The nanobody in this case covers a helical face of a bacterial four-helix bundle protein. Along one helix, acidic and basic side chains alternate with small hydrophobic patches, and beside it runs a second helix whose glycines leave room for a visiting side chain.

The target sequence is MFKFQRLNVWVKAKDYSRELFLIANRLPSSYRFSFADQLIRAGLSITNNIAEGTGRLTSLEQRNFYNMAKGSVYETVNILIVLSEEGFVKSENLDGMVDGADEISKMLTGLINRK

The starting nanobody is QVQLQESGGGLVQPGGSLRLSCAASGSVSNIFWMGWYRQPPGKQREWVATIARFGLIDYADSVKGRFAISRDNAKNTVYLQMNDLKPEDTAVYYCNADVNGELSWGQGTQVTVSS

This is the structural model for those sequences.
């Protein structure tokens, strides 16, 4: 079991990203090579940067990766808001995703500010 | 390991309503989505509705507008409100859950819609 698998933030981000993938897969084909691709890439970047951060030896390197993960969280929220305005994400799902994103962002900030 | 227990099935007249419940226990923090399937007499099990961790909801076309899935996170329980029931809704209804890519199933509850 790798270090990142024991982090609550990684577990939550994994599920957050899985739901992003479900949303992306429901988009019409005309959105596939723009919003869907960007959403999938941003979602995967969250978990990738968390996992990679746990593998770094120095606190500076770890913080850099956690900060990049936080940036990717913001990117997914931006895309979700746009998709909601276009009618592809219902308001209850947007609210749930934004609440999850906020919690993940706060957990990442906590990791960045430790030690 | 997640255990699922359905309740709320029964006999109802056409046009009537029932509310199914599915309580989850065990390793519930690992649940990504919960949902309902049904098996009509002599037919294959078919998907009915799903609710994901951050609120994405989806329905089979045959039940849209008549059924509503919801979740009480404090009780780790999902509900299926079934309105305007028709004889073709007669089935054993199964709750299921996705835990890290593996499906867990309840025992099922019988719903019978008959005059």
């Amino acid at each position: 079991m790798f270090k990142f698998q024991r982090l609550n933030v990684w577990v939550k981000a994994k599920d957050y990203s899985r739901e992003l993938f479900l949303i992306a897969n429901r988009l019409p084909s005309s959105y596939r090579f723009s919003f869907a691709d960007q959403l999938i890439r941003a979602g995967l970047s969250i978990t990738n940067n968390i996992a990679e951060g746990t593998g770094r030896l120095t606190s500076l390197e770890q913080r850099n990766f956690y900060n990049m993960a936080k940036g990717s969280v913001y990117e997914t929220v931006n895309i979700l808001i746009v998709l909601s305005e276009e009618g592809f994400v219902k308001s209850e799902n947007l609210d749930g995703m934004v609440d999850g994103a906020d919690e993940i962002s706060k957990m990442l900030t906590g990791l960045i500010n430790r030690k | 390991q997640v255990q699922l227990q359905e309740s709320g099935g029964g006999l109802v007249q056409p046009g009537g309503s029932l509310r199914l419940s599915c309580a989850a226990s065990g390793s519930v923090s690992n649940i990504f989505w919960m949902g309902w399937y049904r098996q009509p007499p002599g037919k294959q099990r078919e998907w009915v509705a799903t609710i994901a961790r951050f609120g994405l909801i989806d329905y089979a076309d045959s039940v849209k507008g008549r059924f509503a899935i919801s979740r009480d996170n404090a009780k780790n329980t999902v509900y299926l409100q079934m309105n305007d029931l028709k004889p073709e809704d007669t089935a054993v209804y199964y709750c299921n859950a996705d835990v890290n890519g593996e499906l867990s199933w309840g025992q099922g509850t019988q719903v019978t819609v008959s005059s």

Residues are numbered sequentially along each chain, not by an antibody scheme. All structures here are computed, as is every verdict on whether a change strengthens, weakens or maintains binding. Each mutant is built from, and compared with, the best design so far, called the reference.

At the start, the binder's CDR2 residues Phe54, Gly55 and Leu56 gather around target Glu19, making backbone hydrogen bonds to it. Binder Arg53 pairs with target Asp15, and binder Asp98, in CDR3, with target Arg18. Phe32 of CDR1 lies across the target's Asp15, Arg18, Glu19 and Leu22.

With F32H/L56F, predicted binding is greatly reduced. Binder His32 trades the broad contact of phenylalanine for a hydrogen bond to target Asp15. Binder Phe56 keeps most of leucine's partners but loses target Asn93. A new salt bridge from binder Asp58 to target Arg26 apparently cannot make up for the lost packing, and the starting design remains the reference.

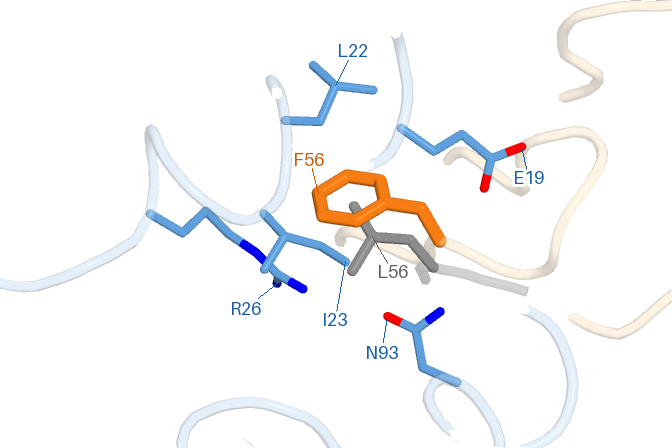
L56F near target Glu19, Leu22, Ile23, Arg26 and Asn93, with the old side chain gray, the new one orange and target residues blue. Here and below, any dashes link polar atoms that lie close in one sampled model; some don't hold up in repeat predictions, and the text doesn't count them.

N30R/R53K/F54Y is predicted to be advantageous and becomes the reference. Binder Lys53 keeps the salt bridge to target Asp15 without arginine's close approach to target Lys12, which may relieve repulsion. Binder Tyr54 sits as phenylalanine did, against the target's Asp15, Tyr16, Glu19, Gly96, Met97 and Gly100. Position 30 in CDR1 makes no lasting contact before or after. The separate contributions are unknown.

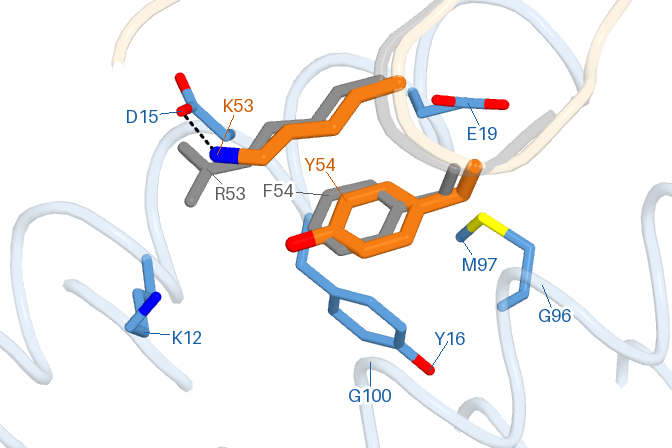
F54Y and R53K with target Lys12, Asp15, Tyr16, Glu19 and Met97.

Predicted binding is improved by W33Y/A52V, and both edits are carried forward. Binder Val52 extends alanine's contact with target Glu19 to Leu22, plausibly filling space beside a hydrophobic side chain. Binder Tyr33 gives up tryptophan's marginal contact with target Arg18. Meanwhile, binder Arg30 settles against target Val11 and Asp15, though close to the positive Lys14, and binder Ile57 loses a backbone hydrogen bond to target Arg26.

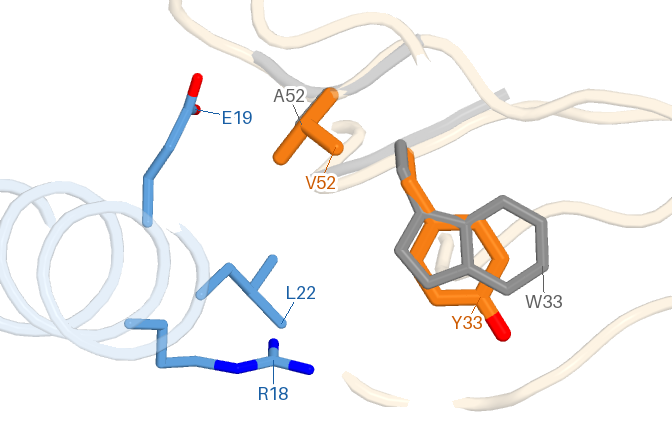
A52V and W33Y with target Arg18, Glu19 and Leu22.

F32R/Y54R/L56R is expected to hurt badly, and the mutant cannot be placed reliably on the target. The three replaced binder residues supply much of the reference's packing. Although the target offers acidic partners, flexible, charged arginines probably substitute poorly for rings and leucine against its Tyr16, Leu22 and Ile23.

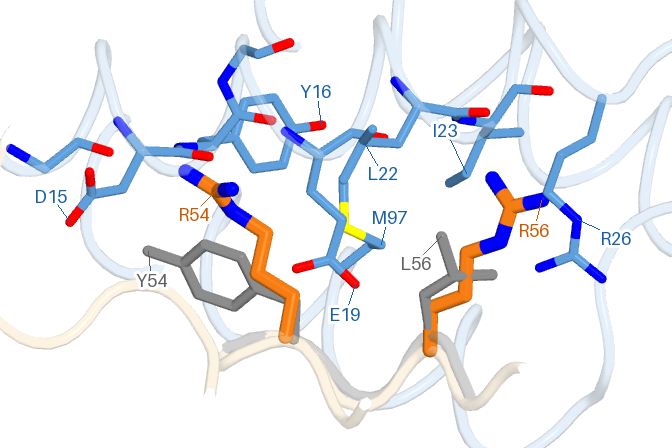
Y54R and L56R overlaid on the reference pose, near target Tyr16, Glu19, Leu22 and Ile23.

R30N/K53Y/G55K is computed to be highly unfavorable, again with no dependable binding geometry. In the reference, binder Arg30 and Lys53 both form salt bridges with target Asp15, which neither replacement can do. Lysine at binder position 55 may also crowd the loop where its backbone meets target Glu19.

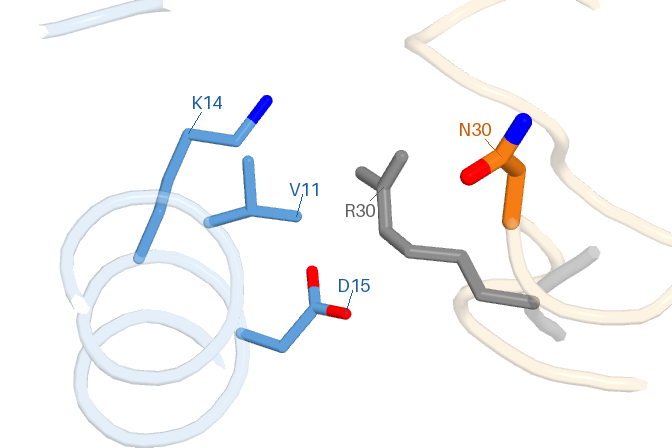
R30N overlaid on the reference pose, near target Val11, Lys14 and Asp15.

For Y54S/G55E/D98F, predicted binding falls sharply and the arrangement of the complex is uncertain. Serine cannot span the two target helices as binder Tyr54 does, Glu55 would bring negative charge close to target Glu19, and Phe98 cannot form the salt bridge to target Arg18. Any of these could contribute.

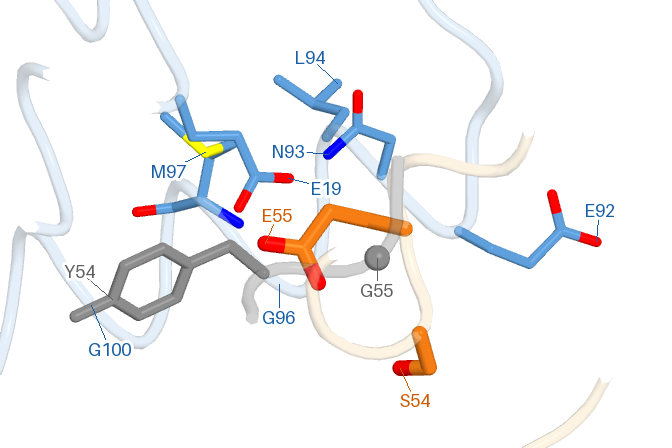
Y54S and G55E overlaid on the reference pose, near target Glu19, Asn93, Gly96 and Met97.

R30Y/F32Y/D98N is predicted to be severely damaging and yields no trustworthy complex. The binder loses the charges that pair with target Asp15 and Arg18. This may matter more than the hydroxyl added to its ring at position 32, but the effects cannot be separated.

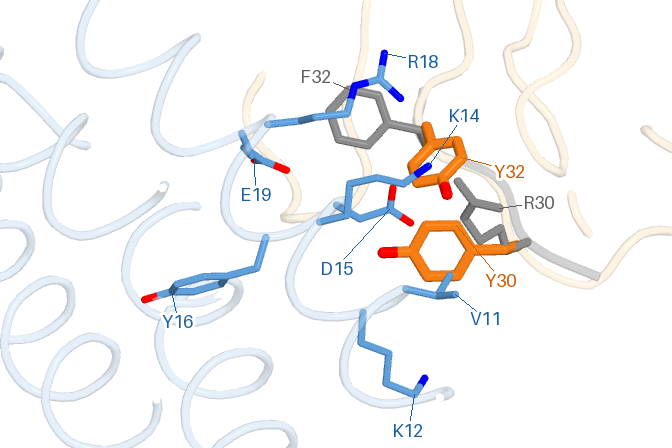
F32Y and R30Y overlaid on the reference pose, near target Val11, Asp15, Arg18 and Glu19.

Predicted binding is much reduced by R30Y/Y54S/L56V, whose placement is also unresolved. Besides removing the binder's Arg30 salt bridge, the edits shrink two CDR2 side chains. Valine remains hydrophobic, but may be too short to follow leucine to target Leu22 and Ile23.

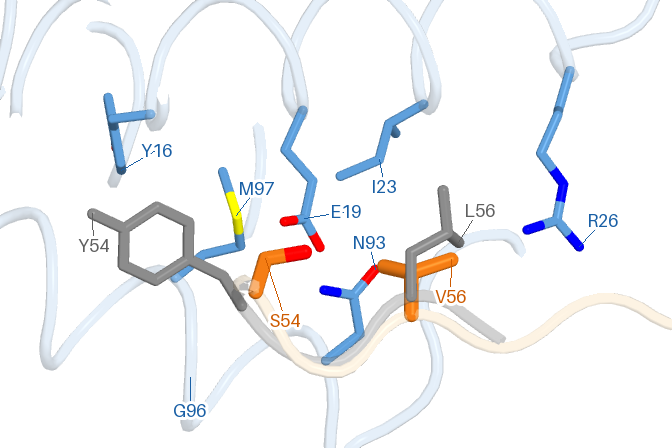
Y54S and L56V overlaid on the reference pose, near target Tyr16, Glu19, Ile23 and Met97.

F32L/G55S/L56M is computed to be strongly unfavorable, leaving no credible model of the interface. The edits are chemically mild, and there are no new contacts to explain the result. Shape may matter as much as hydrophobicity around target Glu19 and Leu22, or the binder's loop may need the conformational freedom of Gly55.

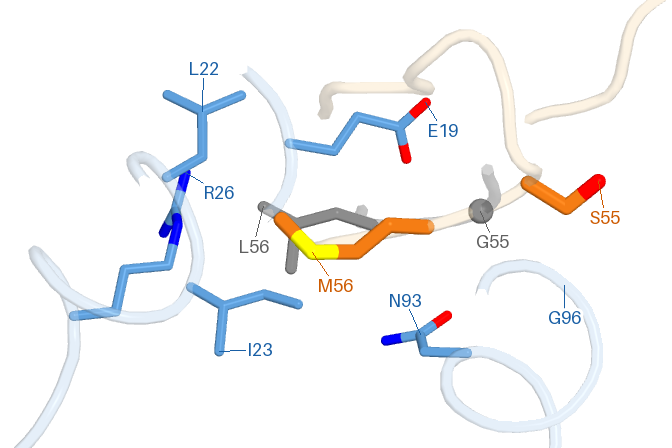
L56M and G55S with target Glu19, Leu22, Ile23 and Asn93.

D58L/G101D/E102R is expected to help, and it becomes the reference. Binder Leu58 rests against target Arg26, which aspartate only grazed; an arginine's long stem can serve as a nonpolar surface. In CDR3, Asp101 gains a salt bridge to target Lys14 where glycine had no steady partner, while position 102 still has none. These gains seem to outweigh two new like-charge pairings, binder Asp101 with target Asp15 and framework Lys64 with target Arg26, and the loss of contact between binder Leu56 and that arginine.

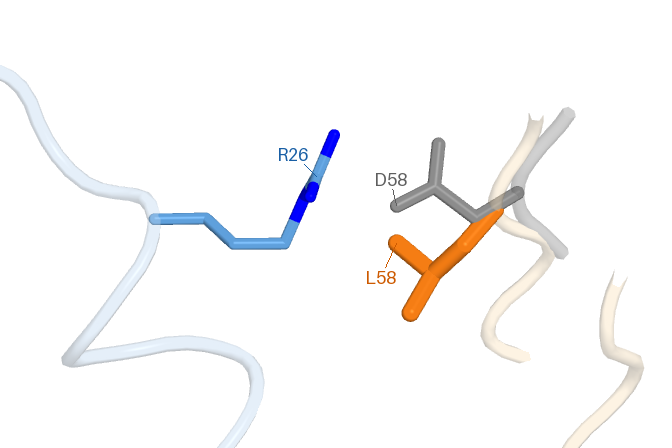
D58L beside target Arg26.

With R30N/L56Y/D98Q, predicted binding drops steeply. Binder Asn30 loses arginine's hold on target Val11 and Asp15, and Gln98 offers target Arg18 a hydrogen bond in place of a salt bridge. Binder Asp101 switches from target Lys14 to Arg18. Binder Tyr56 reaches further than leucine, adding target Arg26 and Asn93, but the wider contact does not rescue the mutant, perhaps because of the lost charge pairs.

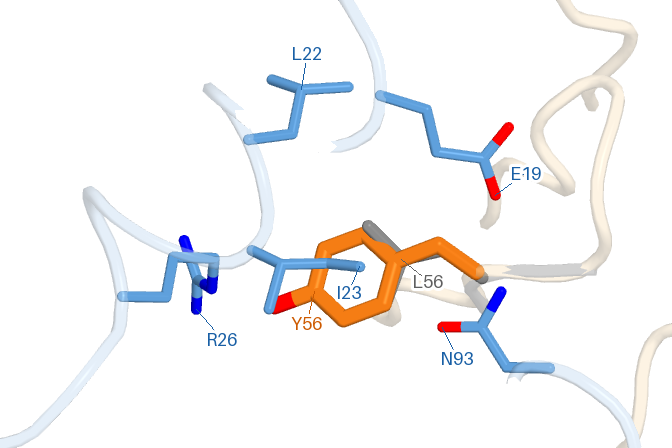
L56Y with target Glu19, Leu22, Ile23, Arg26 and Asn93.

V52H/L58Q/D101Y is predicted to be very damaging. Binder His52 keeps target Leu22 but loses Glu19, Gln58 only brushes target Arg26, and binder Leu56 slips from target Ile23. Binder Tyr101 leans on target Arg18 instead of pairing with Lys14, which now hydrogen-bonds to binder Asn100. The pattern suggests a looser CDR2 fit compounded by a lost salt bridge.

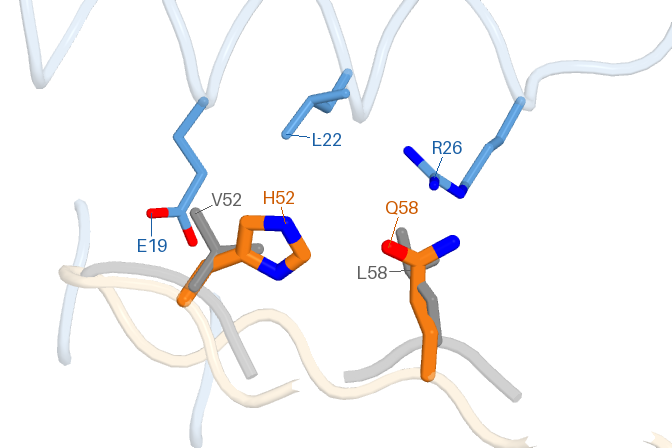
V52H and L58Q with target Glu19, Leu22 and Arg26.

V52P/G55F/L58I is expected to hurt considerably, and no reliable complex emerges. Proline restricts the binder's backbone, and phenylalanine adds bulk where glycine had none. Either could distort the loop that holds target Glu19, so little can be concluded about isoleucine against target Arg26.

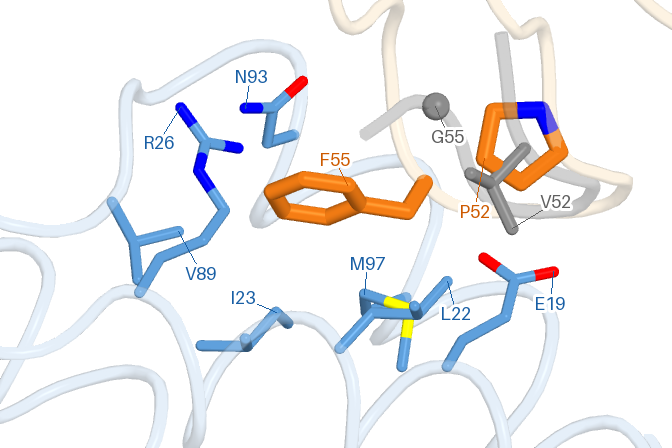
G55F and V52P with target Glu19, Leu22, Ile23 and Asn93.

Predicted binding is far weaker with F32D/D101G, and its geometry is in doubt. Binder Asp32 would replace a ring with a negative charge near target Asp15 and Glu19. Gly101 forfeits the salt bridge to target Lys14, but earlier references form a defined interface with that glycine, making position 32 the likelier cause.

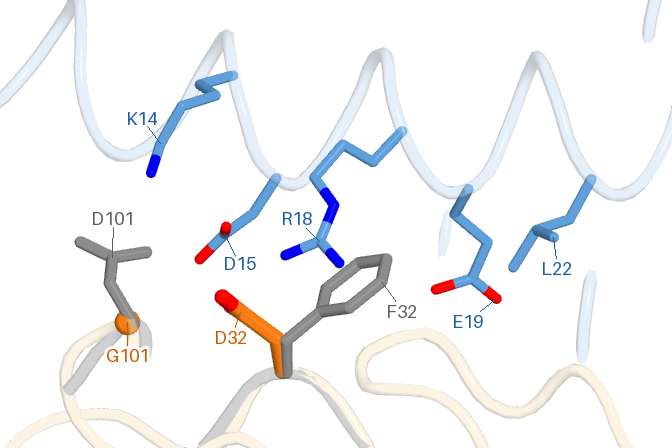
F32D and D101G overlaid on the reference pose, near target Lys14, Asp15, Arg18 and Glu19.

V52K/L56Y is computed to be markedly unfavorable, with no well-defined docking. Lysine could in principle pair with target Glu19, but it is probably too long and polar for the space binder Val52 occupies beside target Leu22. Tyrosine in place of binder Leu56 may add crowding.

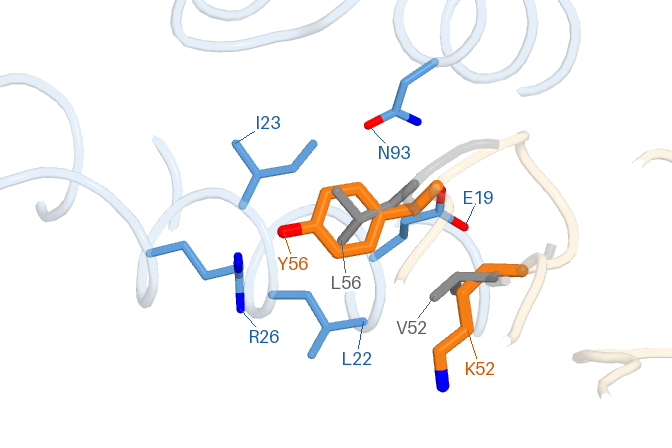
L56Y and V52K with target Glu19, Leu22, Ile23 and Arg26.

For F32G/D101E, predicted binding is heavily reduced and the binder's position is unsettled. Glutamate preserves the charge that faces target Lys14, whereas glycine removes the binder's entire ring from target Arg18, Glu19 and Leu22. The missing ring is the more plausible explanation.

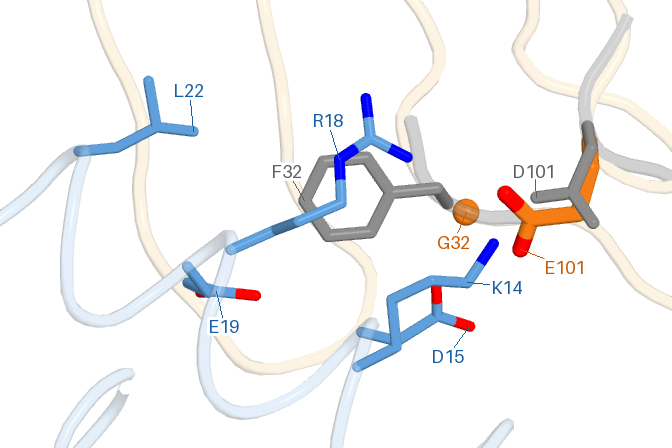
F32G and D101E overlaid on the reference pose, near target Lys14, Arg18, Glu19 and Leu22.

S29T/R30S/K53D is predicted to be deeply damaging and gives no convincing complex. Binder Ser29 has no steady partner to lose. The other edits remove the positive charges that pair with target Asp15 and put a negative one beside it, probably turning attraction into repulsion.

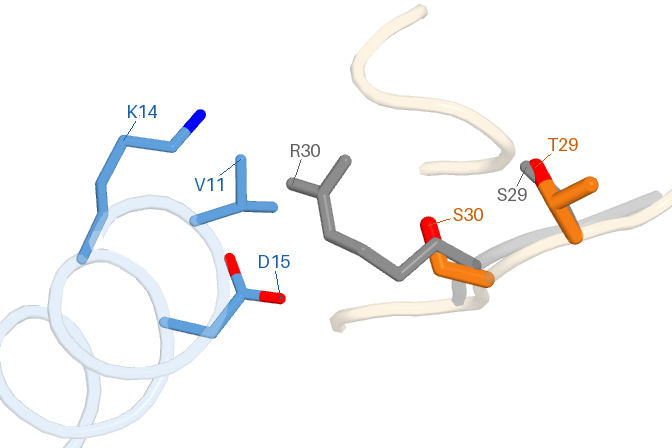
R30S and S29T overlaid on the reference pose, near target Val11, Lys14 and Asp15.

The best design overall carries N30R/W33Y/A52V/R53K/F54Y/D58L/G101D/E102R. Its predicted binding is greatly improved over the start, and its interface is modelled with confidence.

Its sequence is QVQLQESGGGLVQPGGSLRLSCAASGSVSRIFYMGWYRQPPGKQREWVATIVKYGLILYADSVKGRFAISRDNAKNTVYLQMNDLKPEDTAVYYCNADVNDRLSWGQGTQVTVSS

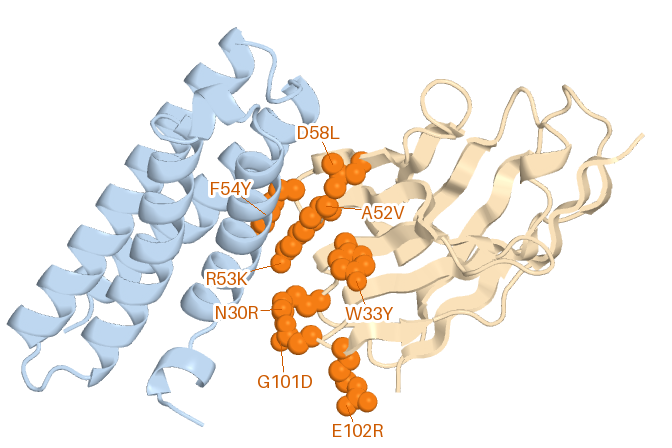
The final complex, with the target pale blue, the binder pale orange and side chains that differ from the start as orange spheres.

On this target, the predictions favor a closely fitted center with matched charges around it, although edits made in groups leave each position's share uncertain. The center is the binder's CDR2, with its backbone hydrogen-bonded to target Glu19: compact Val52, an aromatic ring at 54 spanning the two helices, glycine at 55, and Leu56 against target Leu22 and Ile23. Binder Phe32 completes the packing, and Leu58 extends it to target Arg26. Around this center, the favored binder offers positive side chains at 30 and 53 to target Asp15, and aspartates at 98 and 101 to target Arg18 and Lys14. The changes to avoid are those that remove or reverse these charges, bring charge or extra bulk into the center, give position 55 a side chain, or shrink the residues at 32, 54 and 56.